Mutations in a minibinder against nucleoside 2-deoxyribosyltransferase

The target was nucleoside 2-deoxyribosyltransferase from Lachnospiraceae, possibly one domain of it.

Target sequence: MEKCFVIMPFEKNLDEVYHRLIKPTVEKKGYEVKRSDEIYGNQPIIEDITTEIRTANVLIADVTGKNPNVNYELGYAHALGKEVIIITQDINDIPFDYRHRRAIIYKTTDFDWKDKLEKALSRTLDVVMKK

Starting binder: GIEEYEREYDETEKEMAELAAAEAKGSKHADEIAKHYYQYIRSIQKAEKSNKSEEEVLREILELEKEFLKKIKKILAQ

Modelled complex:
């Protein structure tokens, strides 16, 4: 099964974005998807996070709010050459190493934001799956 | 406030990414670094889900980042 790991801040408002939009969209494409708070096992938990990044076929990184844990996990994934889909509510939050890449921008204040984000994410995942 | 947080975040953004890249490439201290990263992540999660104000949470996150960076730099310098 293809694996997707989601890197994002742990803010309460982003929990809804993850559970109601990101996770269902990715699962509909046939991926097993996890965030760091969903990792279970007998191994040390930090090995589980870095193992999930190493074994993920694609990563989604929500960089909204400039959270330092997102920086670390993105740097880890970047050093490994992983496929990373950047999403954000604010284009100015995109880290300097990713400024030249296309990002999916979404605003939860837009009435149609769920449909827009789902479509953009689905389209991007389709491209990644063909690689 | 928020402006202070963003300024300090911008100052450390590259350093965090560089430390993560070094660890990804097979640091001999990988297990120790992973343990500190997990503790750091759990502390951020607790701060974000607390009843504290936004400014209090951001200050706590900054302190947690400083502590993590200091610890990892010492480990990598060994």
């Amino acid at each position: 099964m293809e694996k997707c790991f989601v890197i994002m801040p742990f803010e309460k408002n982003l929990d809804e974005v993850y559970h109601r939009l990101i996770k269902p969209t990715v699962e509909k494409k046939g991926y097993e998807v996890k965030r760091s708070d969903e990792i279970y096992g007998n191994q040390p938990i930090i090995e589980d996070i870095t193992t999930e990044i190493r074994t993920a076929n694609v990563l989604i990184a929500d960089v909204t709010g400039k959270n330092p844990n997102v920086n670390y996990e993105l740097g880890y994934a970047h050093a490994l050459g992983k496929e990373v889909i950047i999403i954000t509510q604010d284009i100015n939050d995109i880290p300097f190493d990713y400024r030249h890449r296309r990002a999916i921008i979404y605003k939860t204040t837009d009435f149609d934001w769920k449909d827009k984000l789902e479509k953009a994410l689905s389209r991007t995942l389709d491209v990644v799956m063909k690689k | 406030g928020i402006e202070e947080y963003e300024r300090e975040y911008d100052e450390t953004e590259k350093e965090m990414a560089e430390l993560a890249a070094a660890e990804a490439k097979g640091s001999k201290h990988a297990d120790e670094i992973a343990k500190h990263y997990y503790q750091y992540i759990r502390s951020i999660q607790k701060a974000e889900k607390s009843n504290k104000s936004e400014e209090e949470v951001l200050r706590e996150i900054l302190e947690l980042e400083k502590e993590f960076l200091k610890k990892i730099k010492k480990i990598l310098a060994q």

Every structure here was computed, and every outcome is a prediction from a modelled interface rather than a measurement.

The first variant changed the binder's A to F at position 20, I to M at position 41, I to Q at position 44 and Q to W at position 45. A20, in helix 1, lay against target Y72, G75 and Y76. In helix 2, I41 touched target F10 and N69, Q45 touched F10, and I44 grazed it. The modelled interface deteriorated sharply, leaving no reliable pose. Crowding by the new rings was possible, but no single mutation could be blamed.

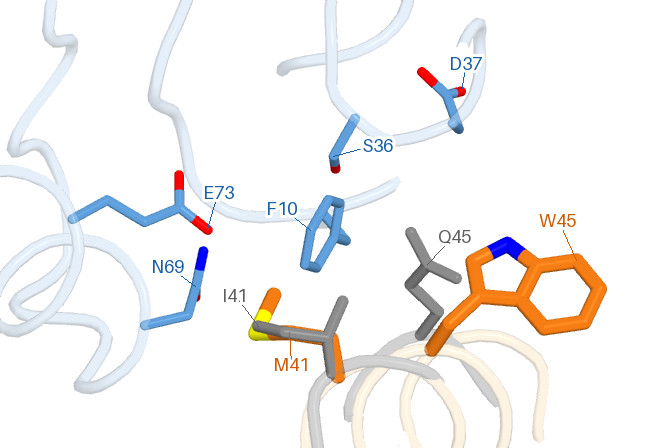
I to M at position 41 and Q to W at position 45, overlaid on the earlier pose near target F10 and N69, with old side chains gray, new ones orange and target residues blue. Throughout, dashed lines are the polar contacts of just the one model drawn; some don't hold up in repeat predictions, and the text doesn't count them.

Next came A to S at position 17, A to K at position 21, E to Y at position 23 and A to L at position 34. A17 and A21 skimmed the target near G75, E23 rested on target Y76, and A34 on target I46. The modelled interface deteriorated greatly. The binder could not be placed with confidence, so no contacts explained why.

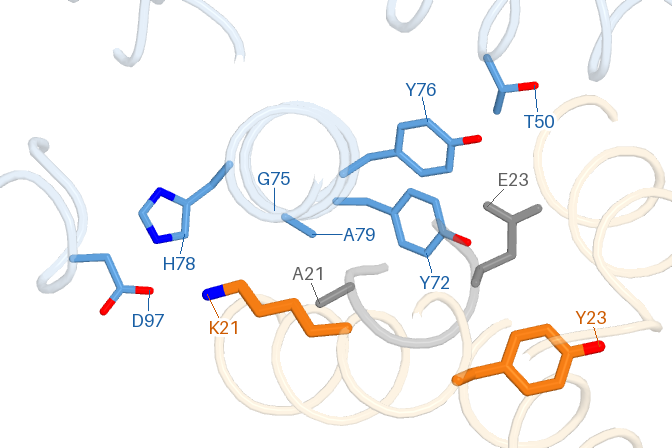
E to Y at position 23 and A to K at position 21, overlaid on the earlier pose near target Y76 and A79.

Two mutations in helix 2 followed, I to M at position 44 and K to R at position 49. I44 only brushed target F10, and K49 had no lasting partner. The modelled interface improved, and this variant became the baseline. M44 settled against F10, while R49 hydrogen-bonded to the F10 backbone and formed salt bridges with target D15 and D37, despite the positive target R35 nearby. Flexible methionine fits well against rings and arginine can engage several oxygens, so either may have helped.

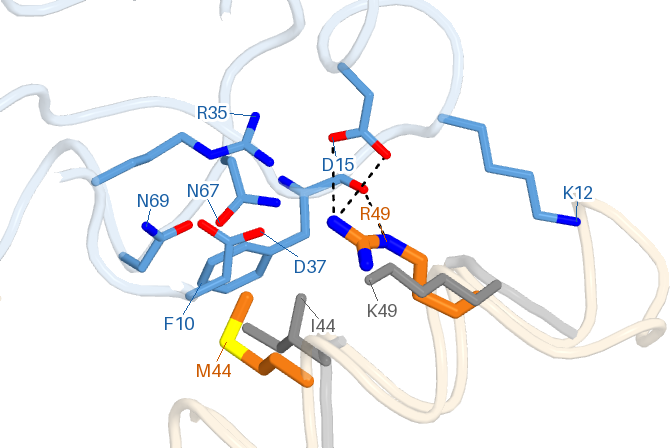
K to R at position 49 and I to M at position 44, with target F10, D15, R35 and D37.

The new baseline received Y to L at position 37 and Q to Y at position 45. Y37 lay against target I49, Y72 and E73, hydrogen-bonding to E73 and the target N69 backbone; Q45 touched target F10. A steep deterioration of the modelled interface followed, with no dependable pose. Leucine cannot make those side-chain hydrogen bonds, a plausible cause, although position 45 changed too.

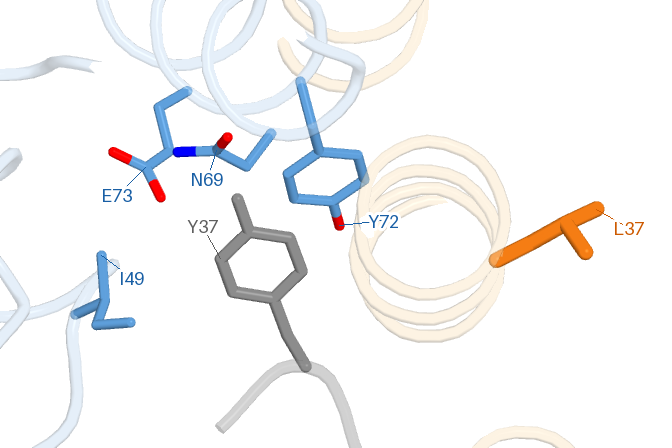
Y to L at position 37, overlaid on the earlier pose near target I49, N69, Y72 and E73.

Another variant combined Q to E at position 39, I to F at position 41, Q to Y at position 45 and E to L at position 48. Q39 had no steady contact, the other three touched target F10, and I41 also reached target I49 and N69. The modelled interface deteriorated badly, and the pose was uncertain. Two added rings may have overfilled the space around F10.

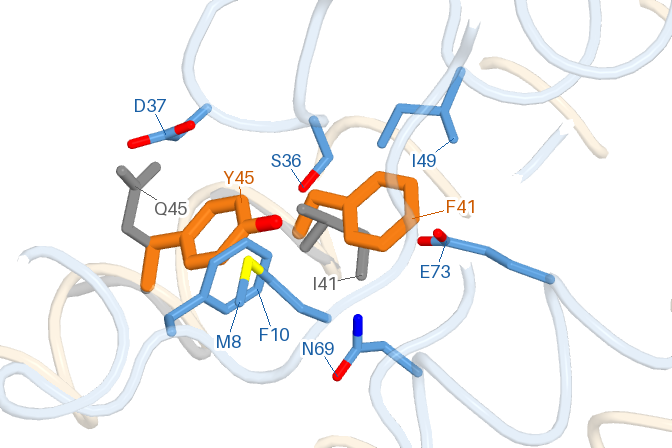
I to F at position 41 and Q to Y at position 45, overlaid on the earlier pose near target F10, D37 and I49.

Y to Q at position 9 was then paired with I to L at position 41. Y9, in helix 1, covered target K66, N67, P68 and N71 and hydrogen-bonded to N71; I41 sat among target F10, I49 and N69. Together they made the modelled interface deteriorate markedly. Q9 touched P68 and bonded to the K66 backbone, and L41 kept isoleucine's partners while adding target Y40. Binder Y5 and E13 lost hydrogen bonds to the target backbone, but the responsible mutation was unclear.

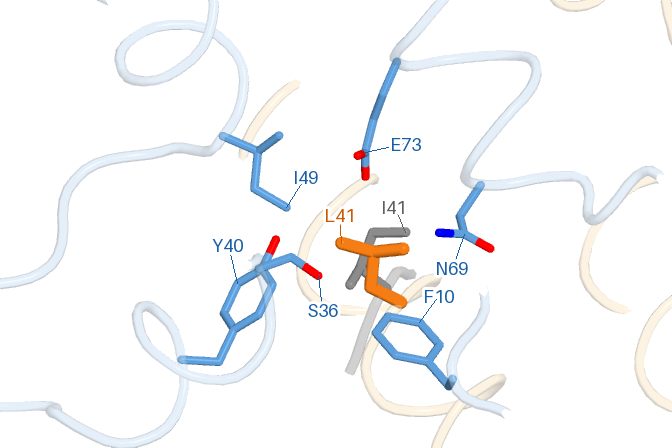
I to L at position 41, with target F10, Y40, I49 and N69.

The next variant carried Y to Q at position 9, E to S at position 13, Y to R at position 38 and E to Y at position 48. Y9 covered the target's K66 region, while E13 touched target N71 and P95 and bonded to the F96 backbone. Y38 bonded to the target I39 backbone, and E48 touched target F10. The modelled interface improved greatly, and all four mutations joined the baseline.

On the target, Q9 now touched P68, S13 met N71 and hydrogen-bonded to the K66 backbone, R38 lay along E47, and Y48 covered F10 and E11. Binder T12 also reached P68. Smaller residues may have let helix 1 sit closer, and arginine suited an acidic patch, but the credit belonged to the set. Q9 had now appeared in opposite outcomes, suggesting that its companions mattered.

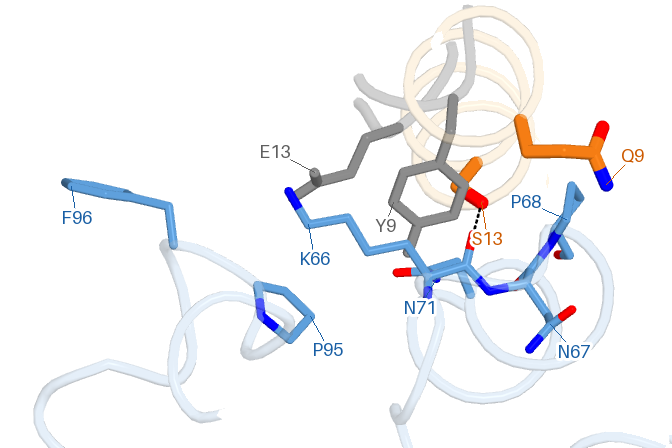
Y to Q at position 9 and E to S at position 13, with target K66, P68, N71 and F96.

A to K at position 24 came with Y to W at position 48. A24 nestled against target Y76 and L80, and Y48 against target F10 and E11. Here the modelled interface deteriorated severely, without a credible pose. Lysine may have suited the hydrophobic patch poorly, or tryptophan may have been too broad.

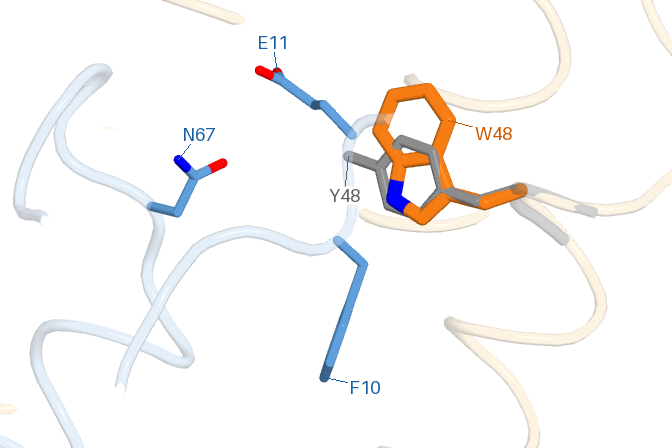
Y to W at position 48, overlaid on the earlier pose near target F10, E11 and N67.

The following pair was A to P at position 21 and Y to F at position 37. A21 grazed target G75 and A79, while Y37 hydrogen-bonded to target E73 and N69. The modelled interface deteriorated heavily, and no trustworthy pose emerged. Proline disrupts helices and phenylalanine lacks tyrosine's hydroxyl, so either could have been responsible.

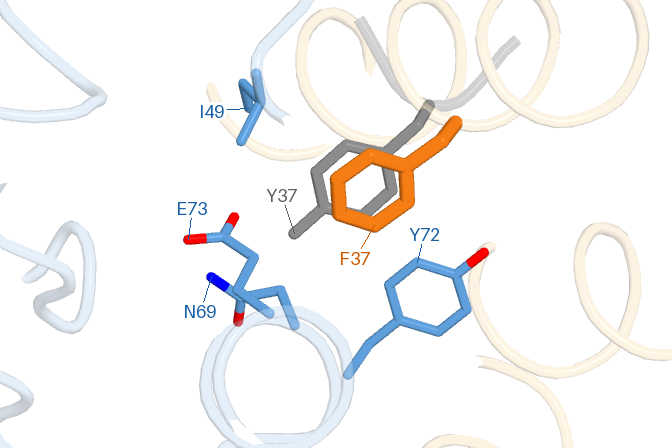
Y to F at position 37, with target I49, N69, Y72 and E73.

S to F at position 13 was tested alone. S13 touched target N71 and bonded to the target K66 backbone. This one mutation made the modelled interface deteriorate sharply. F13 reached N71 and target P95, but the hydrogen bond vanished and binder T12 left target P68. The rigid ring probably pushed helix 1 off this loop.

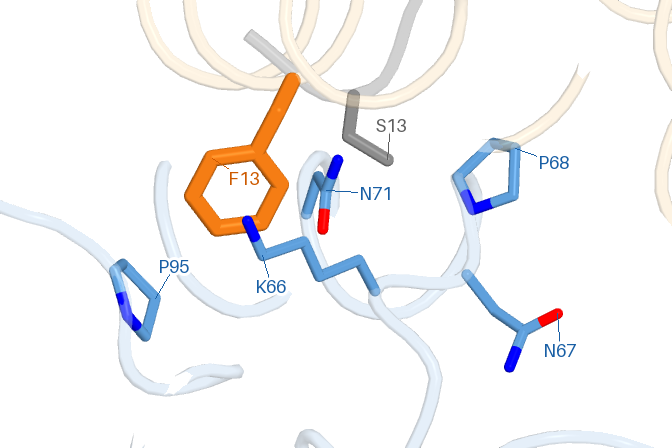
S to F at position 13, with target K66, P68, N71 and P95.

One helical turn along, A to F at position 17 replaced a residue that scarcely reached target N71, Y72 and G75. The modelled interface improved, and F17 was carried forward. Its ring contacted target N71, L74, G75, H78, D97 and Y98, and binder K25 gained a contact with target A79. Phenylalanine apparently filled a hollow that alanine had left empty, helped by the absence of a side chain on G75.

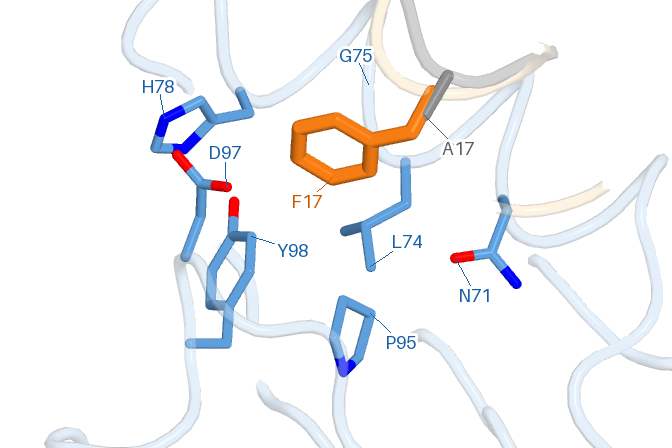
A to F at position 17, with target N71, L74, G75, H78, D97 and Y98.

On this baseline, Y to L at position 37 was again combined with Q to Y at position 45. Y37 had its earlier partners, and Q45 touched target F10 and D37. The result was a large deterioration of the modelled interface. Y45 added target Y40, but L37 retained only target Y72. Extra contact at position 45 apparently could not offset the lost hydrogen bonds and packing.

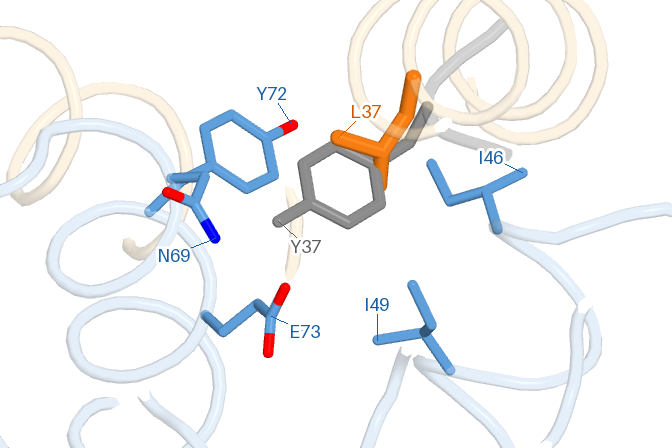
Y to L at position 37, with target I49, N69, Y72 and E73.

Then came S to H at position 13, F to V at position 17, R to N at position 38 and Y to Q at position 48. S13 bonded to target K66, F17 filled its hollow, R38 touched and bonded to target E47, and Y48 rested on target F10. The modelled interface deteriorated greatly. H13 bonded to target N71 instead, and N38 to the backbone of target E47 and I49, but V17 and Q48 hardly reached the target. Binder Q9 and T12 also left target P68. Lost aromatic packing and added bulk at position 13 were both plausible causes.

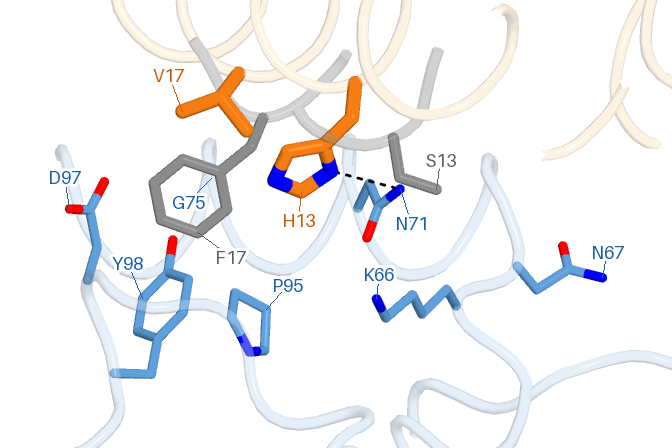
F to V at position 17 and S to H at position 13, with target K66, N71, G75 and Y98.

T to V at position 12 accompanied Y to L at position 37. T12 touched target P68, and Y37 bonded to target E73 and N69. Again the modelled interface deteriorated steeply. V12 preserved the P68 contact, whereas L37 touched only target Y72, making position 37 the likelier cause.

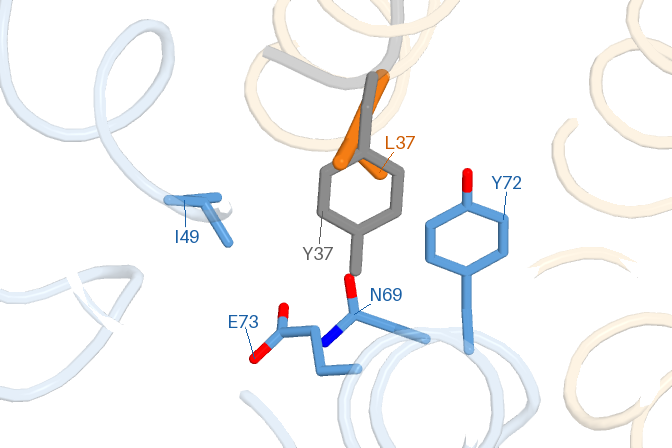
Y to L at position 37, with target I49, N69, Y72 and E73.

Another pair was E to R at position 23 and I to L at position 41. E23 hydrogen-bonded to target Y72 and leaned on Y76, while I41 contacted target F10, I49 and N69. The modelled interface deteriorated. R23 found no stable partner, and L41 lost N69. Arginine cannot accept a hydrogen bond as glutamate does, and leucine branches differently from isoleucine; either could have mattered.

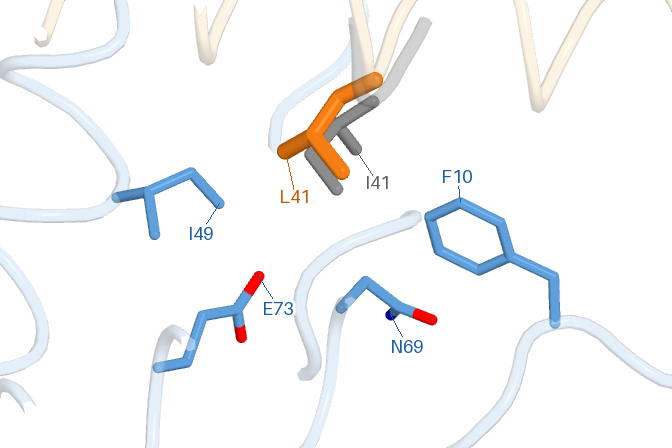
I to L at position 41, with target F10, I49, N69 and E73.

E to W at position 23 was tried with A to L at position 24. E23 bonded to target Y72, and A24 touched target Y76 and L80 while its backbone bonded to target R54. Deterioration of the modelled interface followed. Both new residues contacted Y76, and L24 reached target A79 and L80, but both hydrogen bonds disappeared. Added hydrophobic bulk seemingly did not repay that loss.

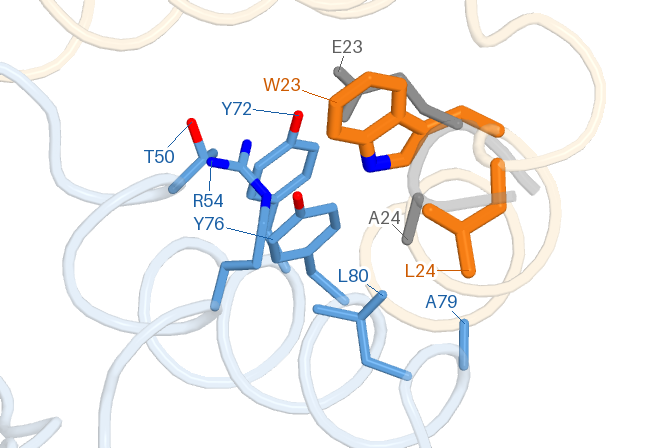
A to L at position 24 and E to W at position 23, with target R54, Y72, Y76 and L80.

Y to L at position 37 was next made alone, replacing the tyrosine that lay on target I49, Y72 and E73 and bonded to E73 and N69. The modelled interface deteriorated severely. L37 still touched I49 and Y72 but made neither hydrogen bond. This mutation was therefore sufficient for a large predicted loss, suggesting that the site needed tyrosine's reach and polar tip.

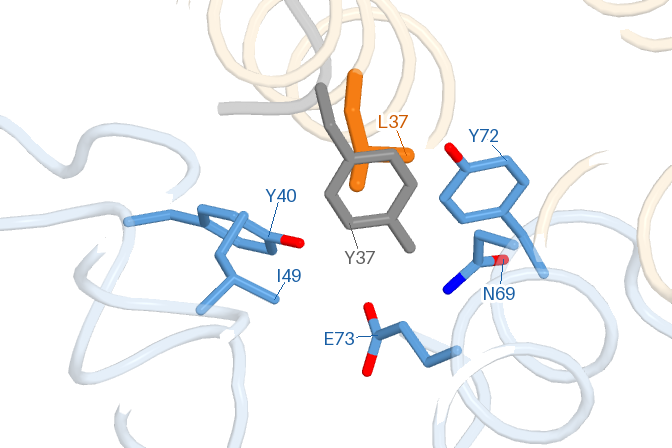
Y to L at position 37, with target Y40, I49, N69, Y72 and E73.

Y to F at position 40 removed the hydroxyl from a binder residue resting on target N69. The modelled interface was essentially unchanged, and the baseline kept Y40. F40 only brushed N69, so this contact probably contributed little.

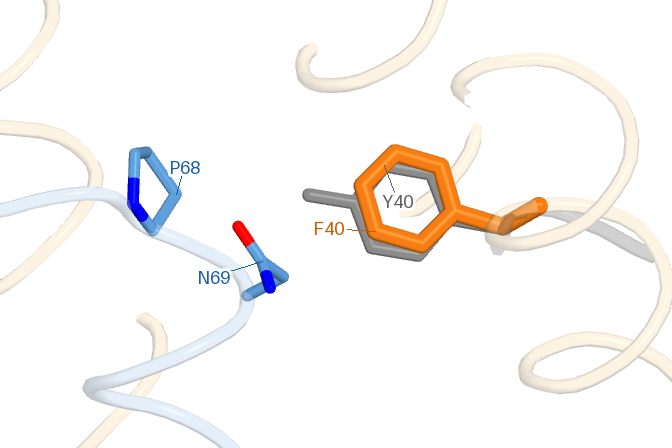
Y to F at position 40, with target P68 and N69.

A further variant made E to W at position 23, I to R at position 33, A to E at position 34 and Q to Y at position 45. E23 engaged target Y72 and Y76, I33 grazed Y72, A34 skimmed target D48 and T50, and Q45 touched target F10 and D37. The modelled interface deteriorated. W23 merely brushed Y72, R33 had no steady contact, and Y45 kept only F10. E34 bonded to the target I49 backbone but brought its negative charge beside D48. That repulsion and the lost E23 hydrogen bond may both have contributed.

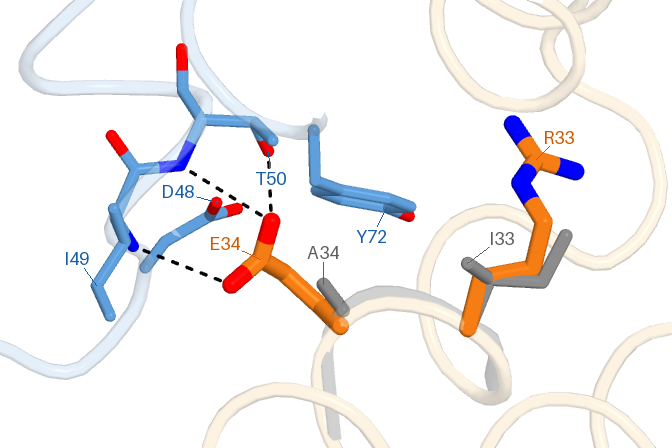
A to E at position 34 and I to R at position 33, with target D48, I49, T50 and Y72.

The best design overall was the baseline carrying Q9, S13, F17, R38, M44, Y48 and R49. Its modelled interface was confidently predicted and greatly improved over the start.

Final binder: GIEEYEREQDETSKEMFELAAAEAKGSKHADEIAKHYRQYIRSMQKAYRSNKSEEEVLREILELEKEFLKKIKKILAQ

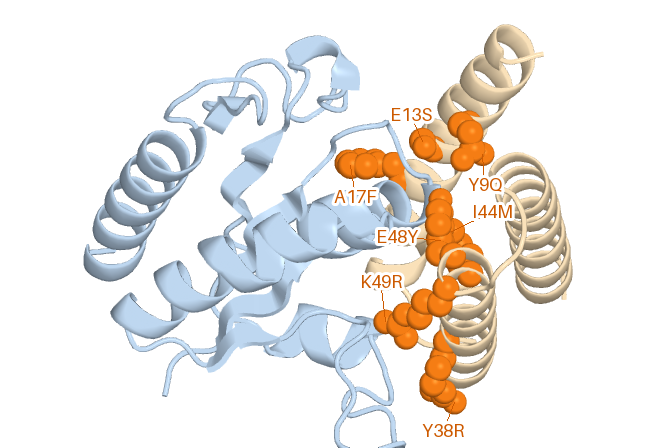
The final complex, with the target pale blue, the binder pale orange and side chains that differ from the start as orange spheres.

For this target, the predictions favored an interface carried mainly by binder helices 1 and 2. The clearest preferences, each tested alone, were tyrosine at position 37 for hydrogen bonds to target E73 and N69, phenylalanine at position 17 for the hollow beside target G75, and serine over a bulky ring at position 13, against the target K66 backbone.

With less certainty, since these were tested in groups, the predictions favored I41, M44, Q45 and Y48 around target F10, arginines at positions 38 and 49 near target E47 and D37, and Q9 beside target P68. They also favored keeping E23 bonded to target Y72 and small alanines at positions 20 and 24 against target Y76. Leucine at position 37 and phenylalanine at position 13 were the clearest things to avoid. Variants with leucine at position 41, a ring at position 45, proline within helix 1 or an acidic residue facing target D48 were also disfavored, though none of those mutations was tested alone.